Interviewer: The target is a DUF4288 domain-containing protein from Mesorhizobium: MARFNILWRIVVEAVDVEEAQATADEVARLAGIEGMQPVARYEEPPQWMTDVVMSEEAEETACLFGKCLARAGRLGNEWLAAALSDLAEGGECYATFNASERNRPKVAGLKWALVEVWAASHDM

The starting nanobody, numbered sequentially, is: EVQLVESGGGLVQAGGSLRLFCAASGFTSPDTRDAWLRQAPGKRREWVALILFQGTTVYADSVKDRFTISRDNAKNTVSLQMNSLKPEDTAIYFCARRLFFFEYLWGQGTQVTVSS

Designer: All structures and binding effects here are computed, not measured in a laboratory.

Interviewer: What does D31V+L50M+Q54Y+F102W do to the nanobody?

Designer: It is predicted to be harmful, with no reliable pose. In the template, our best design so far, D31 hydrogen-bonds to target Y42, L50 rests on target W118, and Q54 bonds to the backbone of target P38. No single edit can be blamed.

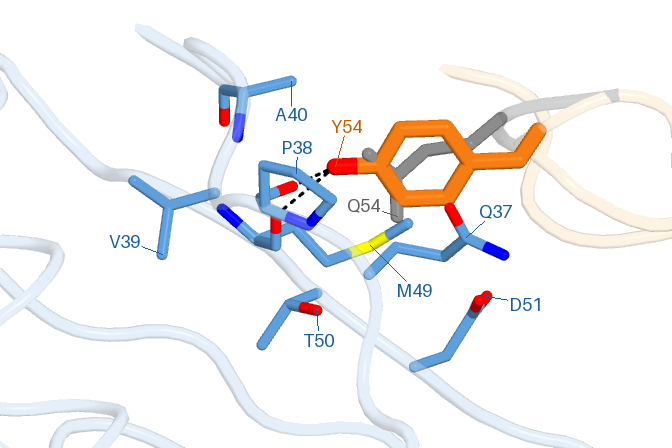
Q54Y near target P38 and A40, with the old side chain gray, the new one orange and target residues blue. Throughout, dashed lines are the polar contacts of just the one model drawn; the text goes by what most predictions agree on, which may be fewer bonds.

Interviewer: And Q54E+F102L?

Designer: The calculation disfavors it and settles on no binding mode. F102 has no steady contact to lose, while glutamate cannot donate glutamine's hydrogen bond to the target backbone, which may matter.

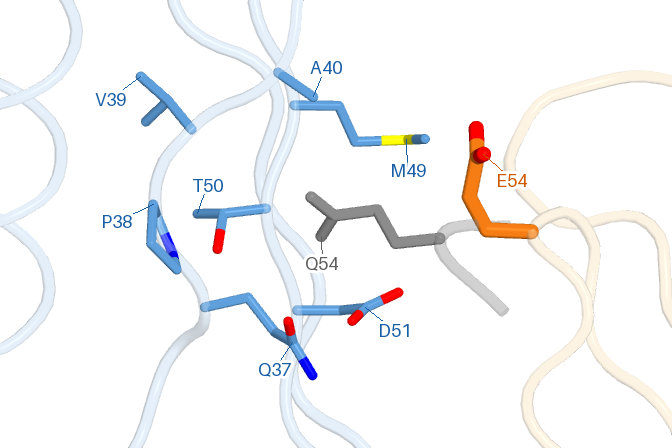
Q54E near target P38, A40 and D51.

Interviewer: What about Q54N alone?

Designer: It is predicted to be deleterious. The CDR2 amide survives, one carbon shorter, but the pose becomes uncertain. Asparagine may be unable to reproduce glutamine's contacts with target P38 and A40.

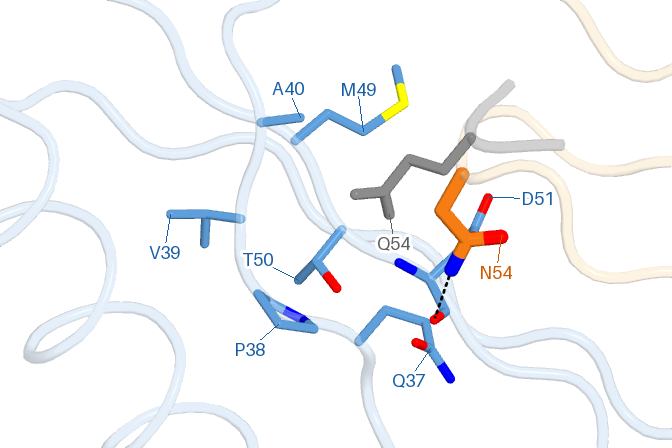
Q54N near target P38 and A40.

Interviewer: How does P30A+R33G+V58S+F102W fare?

Designer: The modelled interface deteriorates sharply, leaving no dependable pose. The edits remove R33's salt bridge to target E116 and shrink V58, which lies against target V53. Their effects cannot be separated.

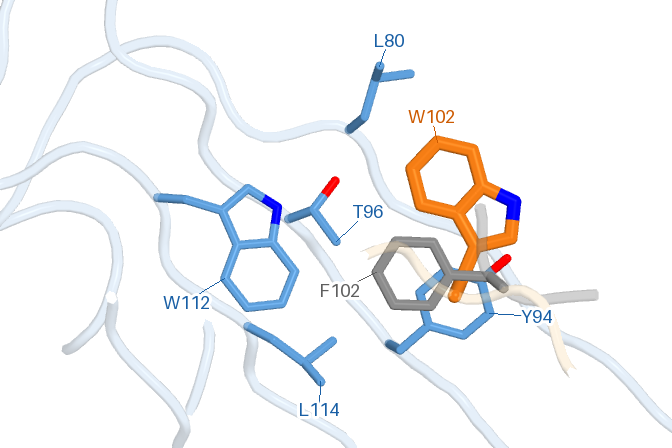
F102W near target Y94, T96 and L114.

Interviewer: What happens with L50R+L52R?

Designer: It is strongly disfavored, and no clear pose emerges. In CDR2, L50 covers target W118 and L52 grazes target L7, R9, D51 and V53. Two positive charges probably suit this largely greasy patch poorly, especially near R9.

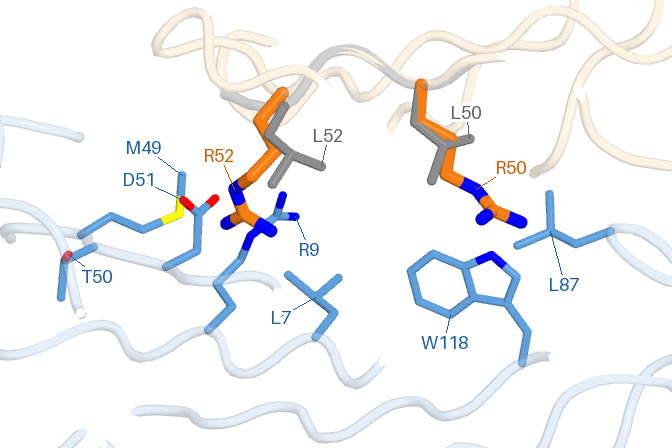
L50R and L52R, overlaid on the template's pose, near target L7, R9 and W118.

Interviewer: And R33F+R98M+F102M?

Designer: That is predicted to be very harmful, with the placement unresolved. Both arginines form salt bridges with target E116, so replacing them together plausibly strands that acid.

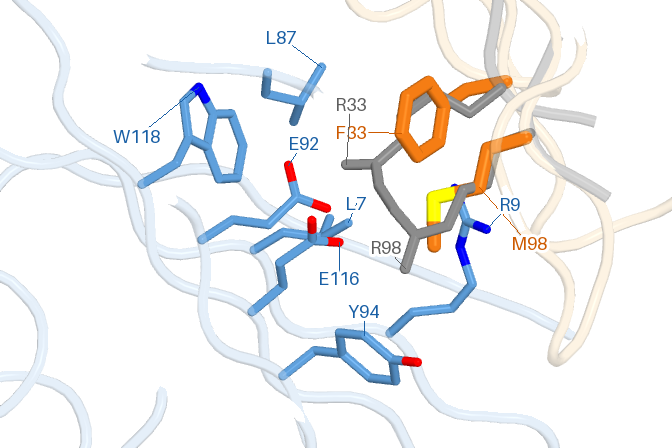
R33F and R98M, overlaid on the template's pose, near target R9 and E116.

Interviewer: What does D31N+T56Q give?

Designer: The modelled interface improves, and this becomes the template. T56 only brushes target Q37, whereas the longer Q56 lies against target V53 and hydrogen-bonds to its backbone. Binder L52 also settles onto V53. N31 gives up the bond to target Y42, so Q56 seems the likelier contributor, though it is not tested alone.

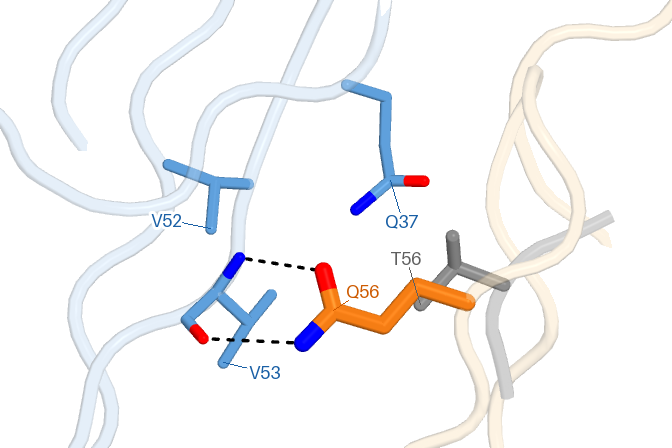
T56Q near target Q37, V52 and V53.

Interviewer: How about L52Q+F102A+Y104W?

Designer: The calculation heavily disfavors it and finds no trustworthy pose. L52 now sits against target D51 and V53, F102 against target Y94, T96 and L114, and Y104 against target L87. Making the first polar, the second tiny and the third bulkier may spoil any of these fits.

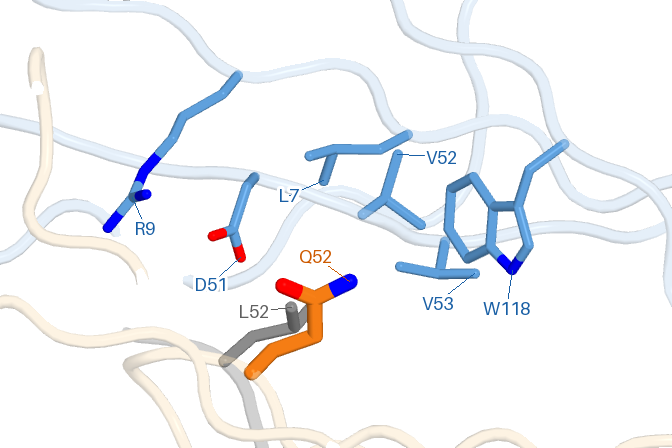
L52Q near target L7, D51 and V53.

Interviewer: And Q54S?

Designer: It is predicted to be beneficial and is carried forward. Glutamine's bond to the target P38 backbone goes, but S54 keeps touching target Q37 and hydrogen-bonds to target D51 through both side chain and backbone. Binder Q56 also gains contact with target V52. A compact hydroxyl apparently suits this spot better than the longer side chains tried earlier.

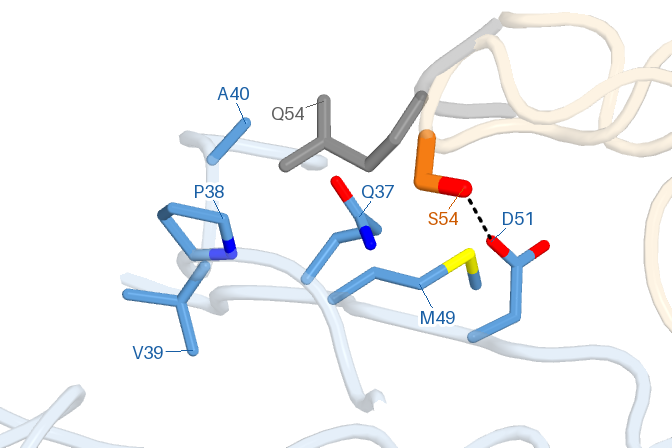
Q54S near target Q37, P38 and D51.

Interviewer: What comes of P30S+R33E+F101Q?

Designer: The calculation favors it, making it the template. In CDR1, R33 pairs with target E116 but sits close to the positive target R9. E33 turns that likely repulsion into a salt bridge, although binder R98 now lies near R9. S30 hydrogen-bonds to target E43, and Q101 retains the contact with target W112. The charge reversal is an appealing explanation, but it is not isolated.

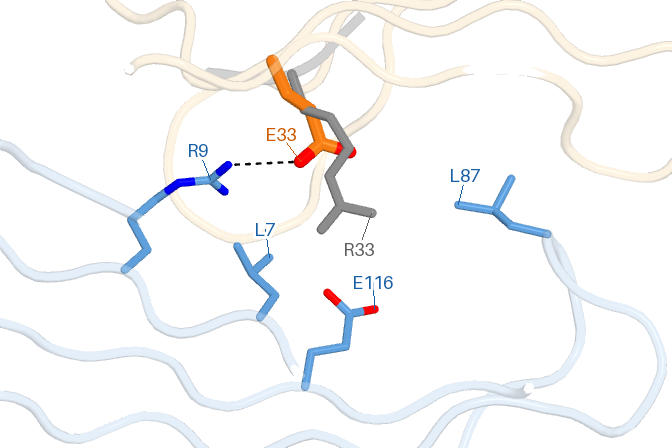
R33E near target R9 and E116.

Interviewer: And F53I+S54R+Q56W+V58L?

Designer: The modelled interface deteriorates badly, with no convincing pose. This CDR2 rewrite removes the F53 ring from target A40, Y42 and M49, along with the S54 and Q56 side chains that bond to the target's strand. Three positions also grow, so crowding is possible.

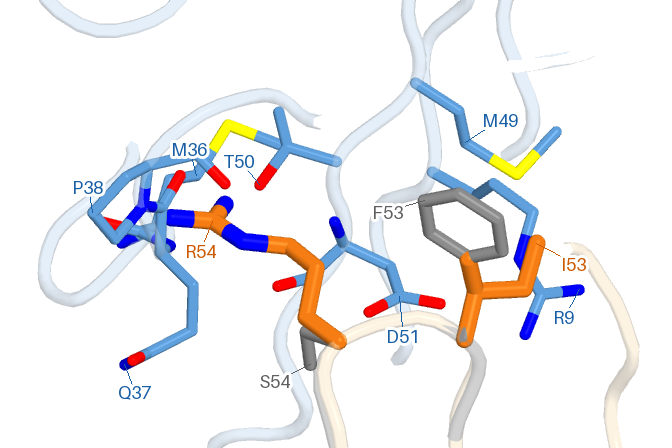
F53I and S54R, overlaid on the template's pose, near target Q37, M49 and D51.

Interviewer: What about T32N+F100G+F102I+Y104F?

Designer: It is predicted to be helpful, and all four edits join the template. N32 loses threonine's bonds to target R9, and G100 gives up most of the contact with target Y42 and W112. In CDR3, I102 still meets target Y94 and T96, and F104 still meets target L87. Binder Q101 gains a hydrogen bond to target N98, and W47 regains contact with target A120. With so much lost, the contacts do not fully explain the gain.

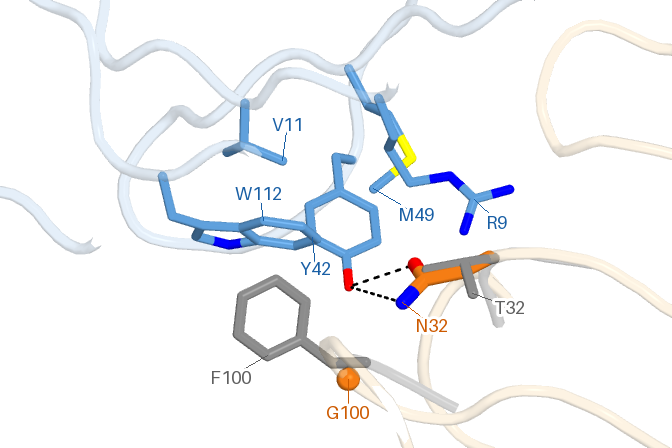
T32N and F100G near target R9, Y42 and W112.

Interviewer: How does L50F+F104S do?

Designer: It is predicted to be highly deleterious. F50 keeps target W118 and reaches target L87, but S104 only skims that leucine. Framework W47 loses both its packing and its backbone hydrogen bond with L87, and binder Q101 loses its bond to target N98. Either the added bulk or the missing ring could unsettle the cluster around L87.

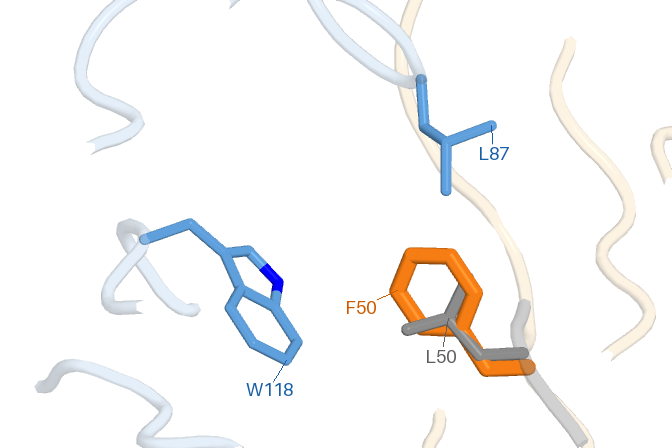
L50F near target L87 and W118.

Interviewer: And F53Y+R98Y?

Designer: The pair is strongly disfavored, and the pose is unclear. Y53 adds a hydroxyl to a ring nestled against target A40, Y42 and M49. Y98 removes a positive charge near target R9, but also the remaining salt bridge to target E116. Either edit could be responsible.

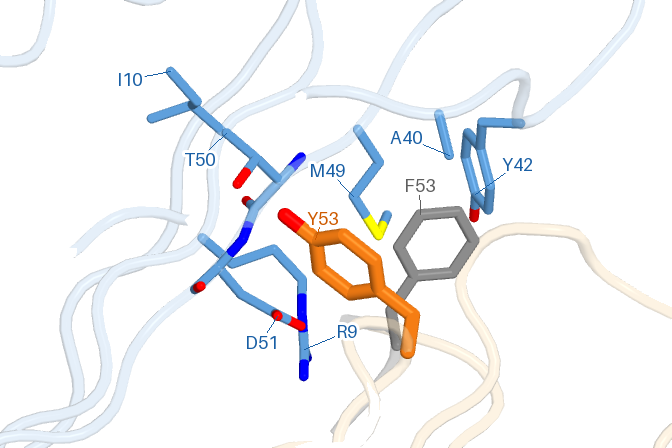
F53Y, overlaid on the template's pose, near target A40, Y42 and M49.

Interviewer: What does S30T+L50D do?

Designer: It is predicted to be severely harmful, with no stable placement. S30 by now only grazes target Y42, so the likelier cause is swapping the leucine on target W118 for an acid that is costly to bury.

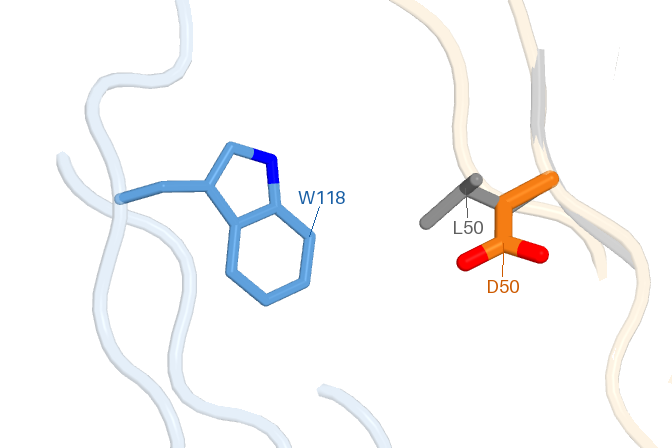
L50D, overlaid on the template's pose, near target W118.

Interviewer: And N32R+L52M+F53G+R98Y?

Designer: The modelled interface deteriorates greatly, and the pose is again uncertain. G53 strips away the aromatic ring, Y98 forfeits the bridge to target E116, and M52 reshapes a side chain fitted against target L7, D51, V52 and V53. The blame cannot be divided.

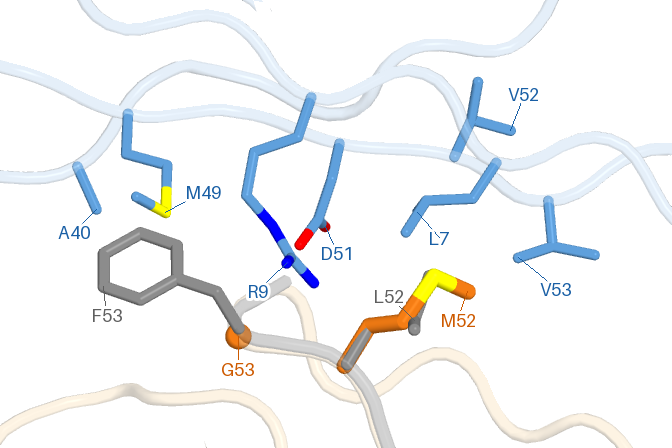
L52M and F53G, overlaid on the template's pose, near target L7, M49 and V53.

Interviewer: Which design comes out best?

Designer: The one carrying P30S+D31N+T32N+R33E+Q54S+T56Q+F100G+F101Q+F102I+Y104F. It is predicted to be far better than the start, with a confidently modelled interface: EVQLVESGGGLVQAGGSLRLFCAASGFTSSNNEDAWLRQAPGKRREWVALILFSGQTVYADSVKDRFTISRDNAKNTVSLQMNSLKPEDTAIYFCARRLGQIEFLWGQGTQVTVSS

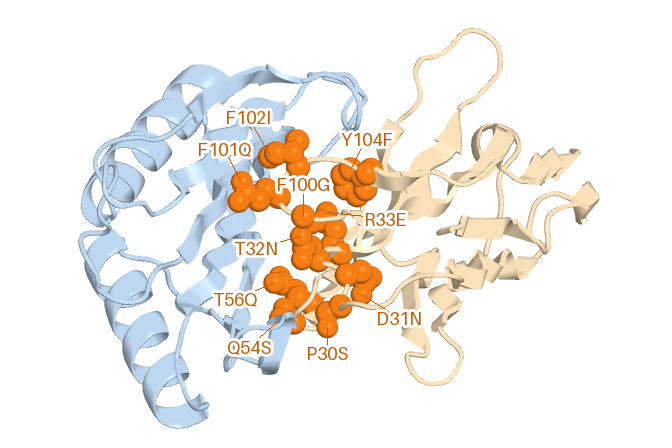
The final complex, target pale blue and binder pale orange, with changed side chains as orange spheres.

Interviewer: What does this target want from a binder?

Designer: The predictions favor hydrophobic cover for target L87 and W118, supplied by binder L37, W47, L50 and F104. Along the target strand from M49 to V53, they favor nonpolar L52, F53 and V58, with a small hydroxyl at 54 and glutamine at 56 for hydrogen bonds. Binder E33, R98 and D61 complement target R9, E116 and R3 respectively, while Q101 bonds to target N98 and I102 rests on target Y94 and T96.

They disfavor designs that put charge at binder positions 50 or 52, replace F53 or R98, or trade the ring at 104 for serine. Those warnings come from combined edits; only the preference at 54, serine over glutamine over asparagine, rests on single ones.